Side-chain replacements in a nanobody modelled against a hemerythrin-like protein

A tryptophan, preceded by two glutamates and followed closely by two histidines, lay on a helix at the site examined here. The target was a hemerythrin-like domain-containing protein from Candidatus Moranbacteria, possibly a single domain of it, and the binder was a nanobody (VHH). All structures and binding changes were computed predictions, not observations.

Target sequence: MIIPWKDEYSLGIASIDTQHKKLIGTINTLGDTLLTGSKKSDIDTAIAQMETYMKEHFFFEEEYFKTLQYDGTAEHITEHQVFLDKTKDFRTRALDEEDAMLSIEILGYLEEWFLHHVLVVDRQYVSDFQAHGIN

Starting nanobody: QVQLVESGGGLVQAGGSLRLSCAASGFTVSLSSFYWYRQAPGKEREWVAAILLLIGRTEYADSVKGRFTISRDNAKNTVYLQMNSLKPEDTAVYYCYVMRYGDYWGQGTQVTVSA

Computed backbone of the complex, before any changes:
Amino acid sequence: MIIPWKDEYSLGIASIDTQHKKLIGTINTLGDTLLTGSKKSDIDTAIAQMETYMKEHFFFEEEYFKTLQYDGTAEHITEHQVFLDKTKDFRTRALDEEDAMLSIEILGYLEEWFLHHVLVVDRQYVSDFQAHGIN
Amino acid sequence: QVQLVESGGGLVQAGGSLRLSCAASGFTVSLSSFYWYRQAPGKEREWVAAILLLIGRTEYADSVKGRFTISRDNAKNTVYLQMNSLKPEDTAVYYCYVMRYGDYWGQGTQVTVSA
């Protein structure tokens, strides 16, 4: 799976845009692993590596939410938790299921999640971050 | 509210063709990945085809590869499954499915392939 960076994905916050580009890179690497007919252990390892980067990104956002007392914090943290629960399910299933079906399911979820997270969820905090000098 | 409605099923002789439609409402098909599944009597539901959102990549179960084609028409908010060279073992209820905004399934459409 290849998600090219598009200028419309930018939030205008350099630190967040840099992290989103890194997240795209991680998703694309996982997509390549999934599409090459990889072993169950390789798929699990690739999901875990993406999970690590996602947790780093989530931690970065949530620390700013605390600092700024962002009104949308509870809803945004819920979005993060739903993602992490879903990836935990994928990891469990990667050890037990046929690679082809699960691989397609993972790719579809990650594409849709990224677009929703970047274009909708993260965009909601942009004005609050910028008002507090976070660029 | 999200709704998926399949149509286009029916009875067809082996070697024939059918095109299934999945009309979506309550969301835009260009913003979701779509899946076709099928369930034969007494069997578990099985994946048939997928069309992925961003890369437009299509994927197929080995049993249908080269015979079935998934596509979408964003203007009609509809996803299709073109089924060619049908075999009796393709007999099943076919479901379209969308995952991200809840696990949404259509009602299913029956395809029966006679020998």

Residues were numbered sequentially along each chain, not by an antibody scheme. Replaced residues belonged to the nanobody, and their contact partners to the target. Each candidate was made from, and compared with, the best design up to that point, termed the parent sequence.

1. The first candidate combined Leu52Thr and Leu54Asn in CDR2 with Arg100Met in CDR3. The starting nanobody could not be placed reliably on the target, so the original residues had no assignable contacts. The variant was predicted to bind less avidly than the parent sequence and was set aside. It also lacked a dependable pose, leaving no structural explanation.

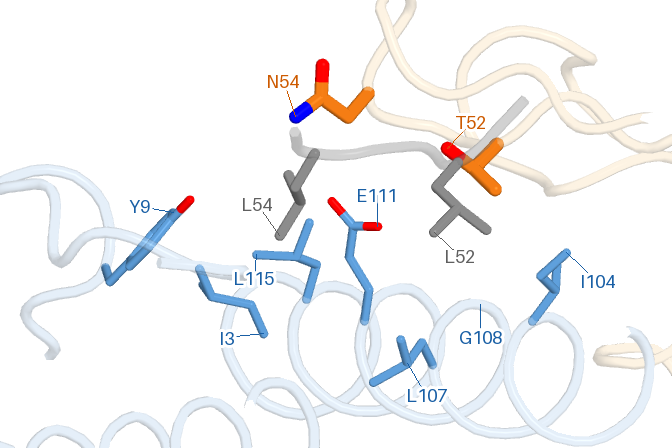
Leu52Thr and Leu54Asn near target Ile3, Ile104, Leu107 and Glu111, with old side chains in gray, new ones in orange and target residues in blue. Only one of the repeated predictions is pictured each time, with dashes for its possible hydrogen bonds; the text counts only contacts that most of the models share.

2. Glu59Phe altered a CDR2 residue whose contacts were likewise undefined. What it produced in the model was far tighter binding, and this candidate became the parent sequence. The complex now had a credible pose, with Phe59 against target Leu34 and Ile104. An aromatic ring probably suited these aliphatic side chains better than a carboxylate, which is costly to remove from water.

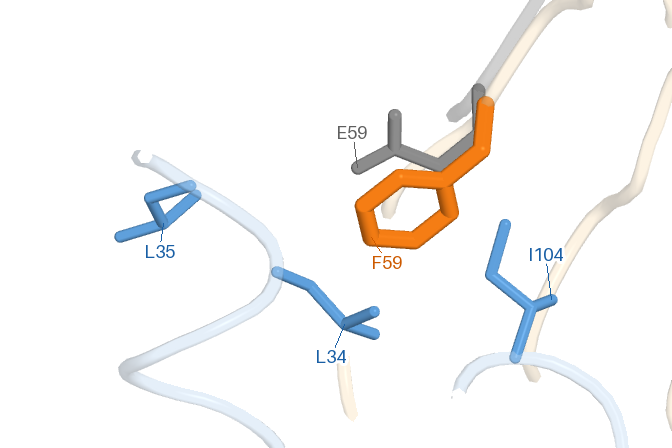
Glu59Phe with target Leu34, Leu35 and Ile104.

3. Phe59Ile was joined by Met99His and Tyr101Ser in CDR3. Phe59 had rested on target Leu34 and Ile104, Met99 had lain against Lys86, Glu105, Gly108 and Tyr109, and Tyr101 had grazed Glu112. The variant was expected to lose much affinity and was discarded. No reliable pose remained. Loss of the ring at 59 or the flexible, nonpolar chain at 99 may have mattered, but the effects were not separable.

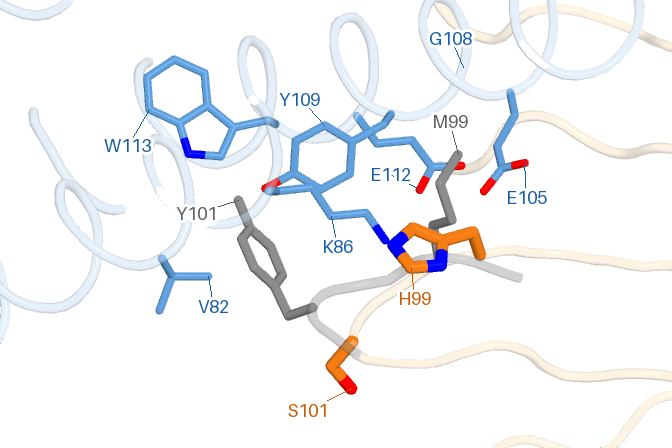
Met99His and Tyr101Ser with target Lys86, Glu105, Tyr109 and Glu112.

4. Arg57Lys and Tyr101His replaced a CDR2 arginine that lay on target Leu35 and the tyrosine at the edge of Glu112. The variant was predicted to bind about as well as the parent sequence, which was retained. Lys57 kept the Leu35 contact, while His101 packed against and hydrogen-bonded to target His116. Both replacements preserved the general character of the side chain, and the added bond brought no evident net benefit.

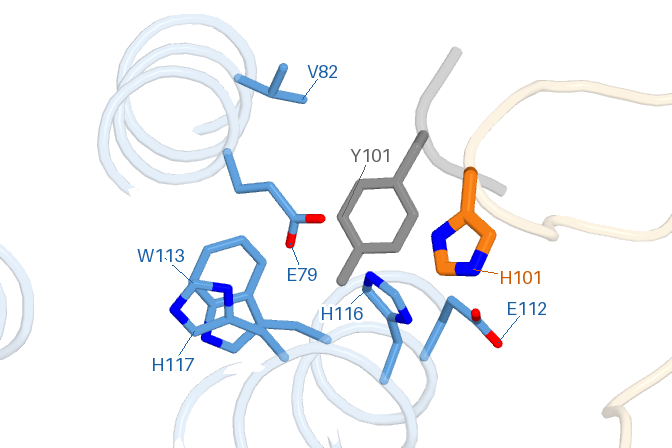
Tyr101His with target Glu112, Trp113, His116 and His117.

5. Tyr35Asp, Leu54Met and Asp103Tyr spanned all three CDRs. Tyr35 had packed against target Met101, and Asp103 had formed a salt bridge with Lys86. Leu54 had contacted Ile3, Glu111 and Leu115, with a backbone hydrogen bond to Glu111. The computed result was much weaker binding, and the candidate was dropped. Its placement was uncertain. Putting a charge beside the target methionine and removing the salt bridge were both plausible causes.

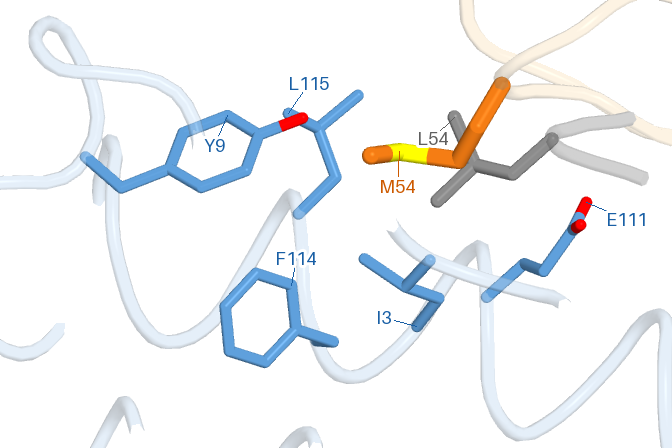
Leu54Met with target Ile3, Glu111, Phe114 and Leu115.

6. Leu54Ile and Phe59Asp changed the leucine beside target Ile3, Glu111 and Leu115, and the ring on Leu34 and Ile104. A large loss of affinity was predicted, and the parent sequence stood. The model gave no dependable pose. Aspartate returned an acid to position 59, probably a poor match for that hydrophobic patch, although branching at 54 could also have contributed.

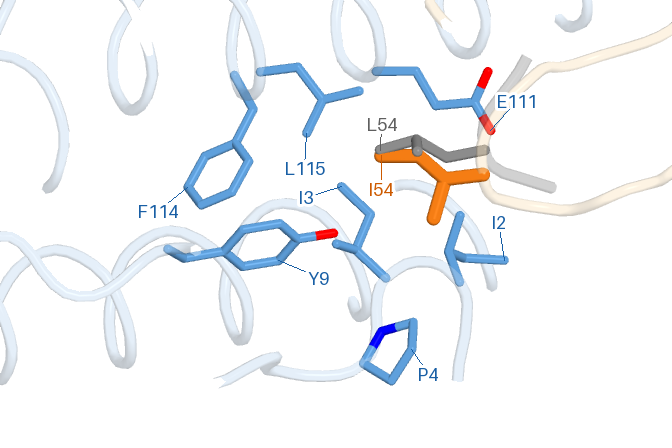
Leu54Ile with target Ile2, Ile3, Glu111 and Leu115.

7. The next candidate carried Tyr35His, Leu53Trp and Arg57Lys. Tyr35 had touched target Met101 and Arg57 had touched Leu35, while Leu53 had packed on Leu115 and hydrogen-bonded through its backbone to Glu111. The variant was predicted to bind far less avidly and was not kept. It could not be positioned reliably. Because Lys57 had been tolerated in candidate 4, the more polar ring at 35 or the bulk at 53 seemed likelier causes.

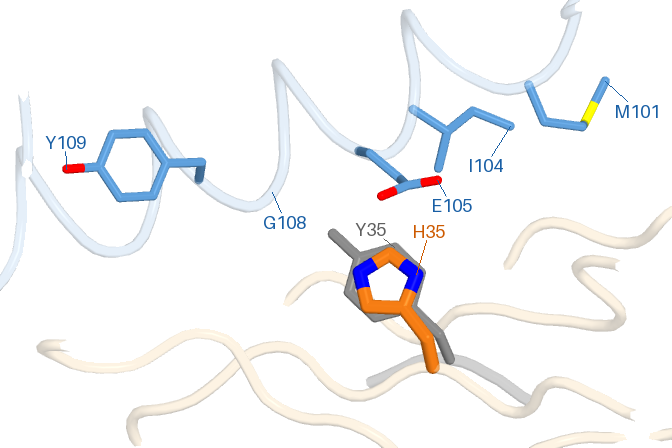
Tyr35His with target Met101, Ile104 and Glu105.

8. Leu52Asp alone replaced a CDR2 leucine seated on target Ile104 and Leu107. It produced far weaker predicted binding, and the leucine was retained. No trustworthy pose was found. Aspartate presumably sacrificed hydrophobic packing while bringing a negative charge near target Glu111.

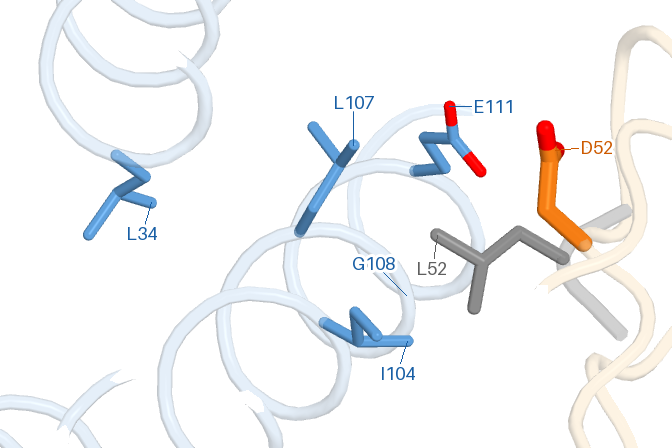
Leu52Asp with target Ile104, Leu107, Gly108 and Glu111.

9. Tyr97Trp and Arg100Tyr changed CDR3 residues that had only brushed target Lys86 and Glu112, respectively. The variant was expected to gain considerable affinity and became the parent sequence. Trp97 packed against Glu105, and Tyr100 against Tyr109, Glu112, Trp113 and His116. Nanobody Leu31 and Tyr101 gained hydrogen bonds to His116, the former through its backbone, and Leu31 reached Leu115 as Leu54 lost that contact. The new rings probably covered the helix more fully, though this candidate could not apportion the credit.

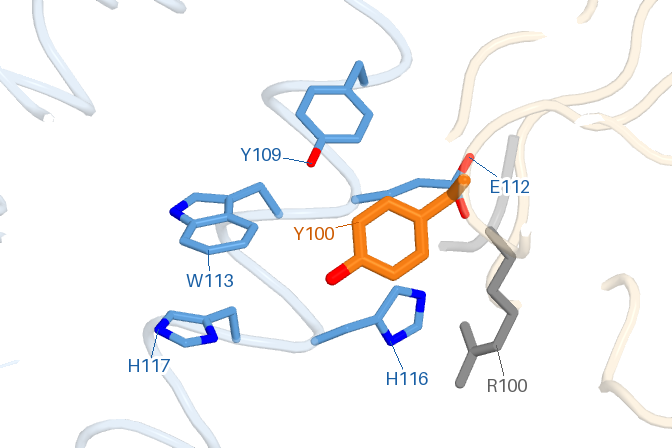
Arg100Tyr with target Tyr109, Glu112, Trp113 and His116.

10. Leu54Met was paired with Tyr100Phe. Leu54 had contacted target Ile3 and Glu111, and Tyr100 had covered Tyr109, Glu112, Trp113 and His116. The variant was predicted to bind less avidly than the parent sequence and was set aside. Phe100 kept the same partners, Met54 added Leu115, and Phe59 added Leu35. However, nanobody Leu31 lost its contacts with Leu115 and His116, and framework Tyr37 lost a hydrogen bond to Glu105. These indirect losses may have outweighed the added packing.

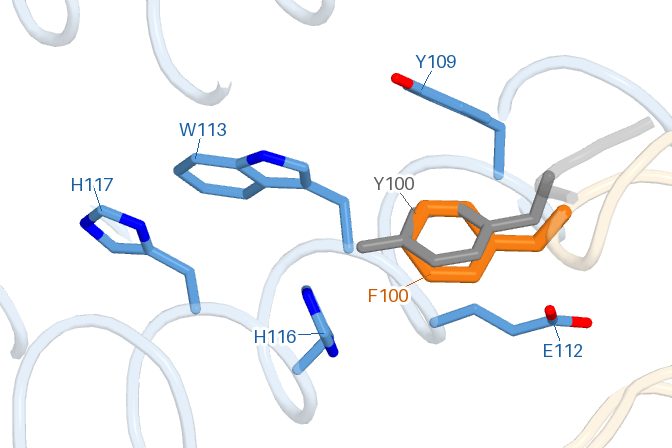
Tyr100Phe with target Tyr109, Glu112, Trp113 and His116.

11. Leu54Phe, Ile55Lys and Arg57Gln all lay in CDR2. Leu54 had packed on target Ile3 and Glu111, Ile55 on Ile2, and Arg57 on Leu35; the first two also made backbone hydrogen bonds to Glu111. Together the replacements produced tighter modelled binding, and all were carried forward. Phe54 kept the leucine's contacts and added Ile2, Phe114 and Leu115. Lys55 stayed on Ile2 but exchanged the Glu111 bond for one to the backbone of Met1, while Gln57 left Leu35 and merely skimmed Ile2. Fuller packing between the target's N-terminus and helix was a plausible explanation, although no replacement was tested alone.

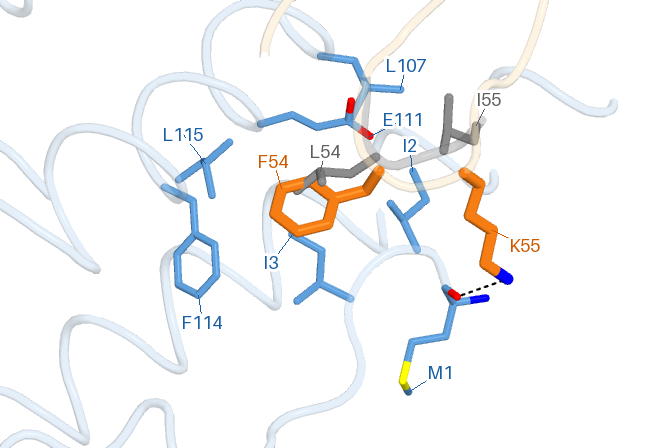
Leu54Phe and Ile55Lys with target Met1, Ile2, Ile3, Glu111, Phe114 and Leu115.

12. Ser32Lys and Leu52Ser replaced a CDR1 serine in marginal contact with target Glu112 and the leucine on Ile104, Leu107 and Gly108. The variant was predicted to lose much affinity and was discarded. Lys32 formed a salt bridge with Glu112, but Ser52 only grazed Glu111, and nanobody Leu31 and Tyr101 lost their hydrogen bonds to His116. In keeping with candidate 8, lost hydrophobic packing at 52 was a likely cause, for which the new ion pair did not compensate.

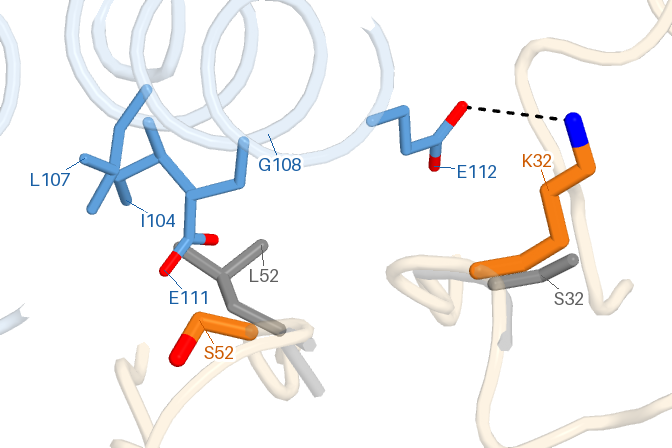
Ser32Lys and Leu52Ser with target Ile104, Leu107, Glu111 and Glu112.

13. Tyr100Arg restored the starting residue in place of the ring on target Tyr109, Glu112, Trp113 and His116. The variant was expected to bind less avidly, so tyrosine stayed. Arg100 made only slight contact with Glu112 despite their opposite charges. Nanobody Leu31 lost its bond to His116, Tyr37 its packing on Met101, and Leu53 its packing on Leu115. This single replacement showed that Tyr100 itself contributed in the model, probably by covering an aromatic-rich surface.

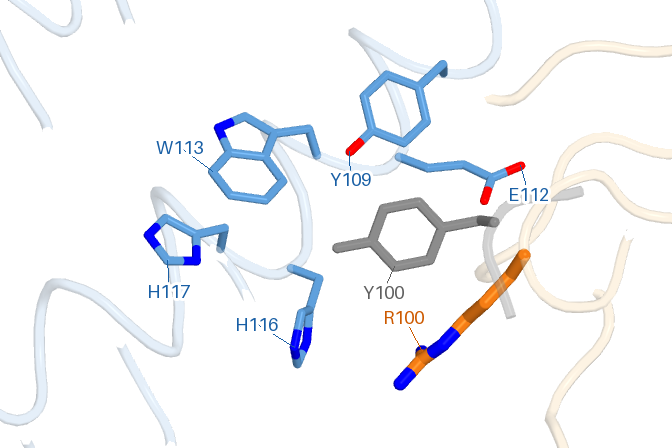
Tyr100Arg with target Tyr109, Glu112, Trp113 and His116.

14. Leu31Tyr and Tyr35Phe in CDR1 were combined with Leu53Glu. Leu31 had contacted target Leu115 and His116, Tyr35 had contacted Met101, and Leu53 had lain against Glu111, Glu112 and Leu115. The computed outcome was far weaker binding, and the candidate was dropped. Its pose was unresolved. Repulsion between Glu53 and the target glutamates was a reasonable explanation, though the CDR1 replacements could not be excluded.

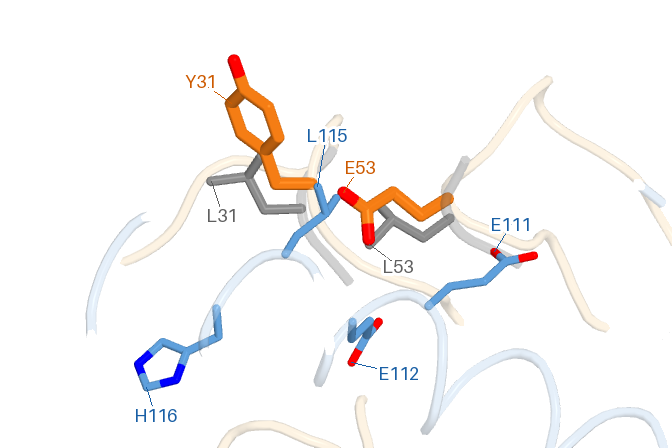
Leu31Tyr and Leu53Glu with target Glu111, Glu112, Leu115 and His116.

15. Leu52Lys, Met99Tyr and Asp103Glu were introduced together. Leu52 had sat on target Ile104, Leu107 and Gly108, Met99 had packed on Lys86, Glu105 and Tyr109, and Asp103 had paired with Lys86. The variant was predicted to lose affinity heavily and was not kept. No reliable placement emerged. Lysine again put a polar group at 52, while the ring at 99 or the longer acid at 103 may also have fitted poorly.

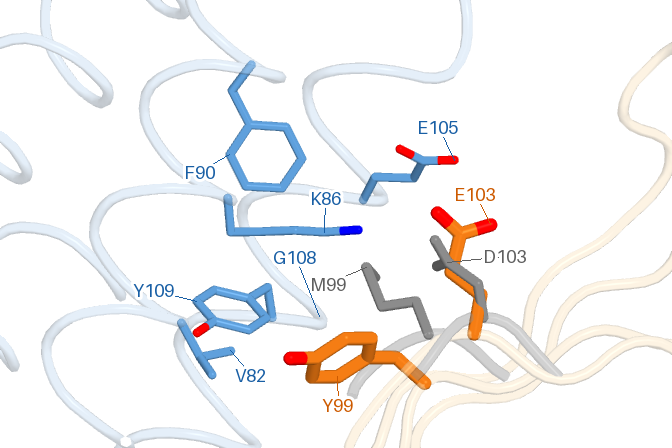
Met99Tyr and Asp103Glu, laid onto the parent's pose, with target Lys86, Phe90, Glu105 and Tyr109.

Candidate 11 was the best design overall, with a confidently modelled interface and far stronger predicted binding than the starting nanobody. It carried Leu54Phe, Ile55Lys, Arg57Gln, Glu59Phe, Tyr97Trp and Arg100Tyr.

Final nanobody: QVQLVESGGGLVQAGGSLRLSCAASGFTVSLSSFYWYRQAPGKEREWVAAILLFKGQTFYADSVKGRFTISRDNAKNTVYLQMNSLKPEDTAVYYCWVMYYGDYWGQGTQVTVSA

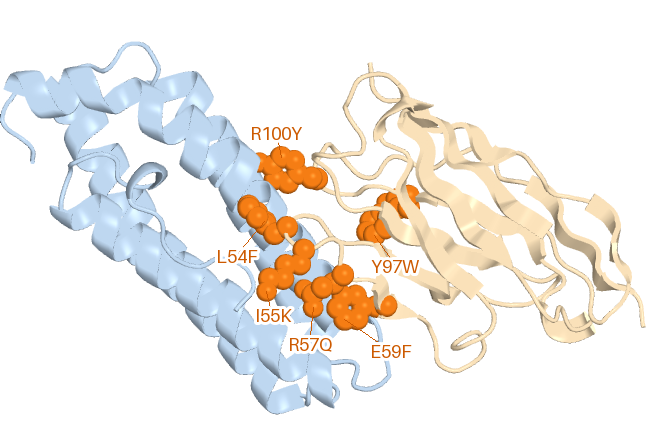
The whole final complex, with the target in pale blue, the nanobody in pale orange and side chains differing from the start as orange spheres.

The predictions favored broad hydrophobic and aromatic coverage of this target's helical face. Single replacements gave the clearest support to three nanobody residues: Phe59 on target Leu34 and Ile104, Leu52 on Ile104, Leu107 and Gly108, and Tyr100 on Tyr109, Glu112, Trp113 and His116. Phe54, between the target's N-terminus and Leu115, and Trp97, on Glu105, were favored only in combination with other replacements.

Around these, the preferred model kept nanobody Leu31 and Leu53 on target Leu115, Met99 against Tyr109, and Tyr35, Tyr37 and Trp47 on Met101. Its polar anchors included CDR2 backbone bonds to target Glu111, bonds from Leu31 and Tyr101 to His116, and the salt bridge from Asp103 to Lys86. The predictions disfavored polar or charged side chains at 52, acids at 59, arginine at 100 and, less certainly, an acid at 53. Added hydrogen bonds or salt bridges did not by themselves ensure better predicted binding.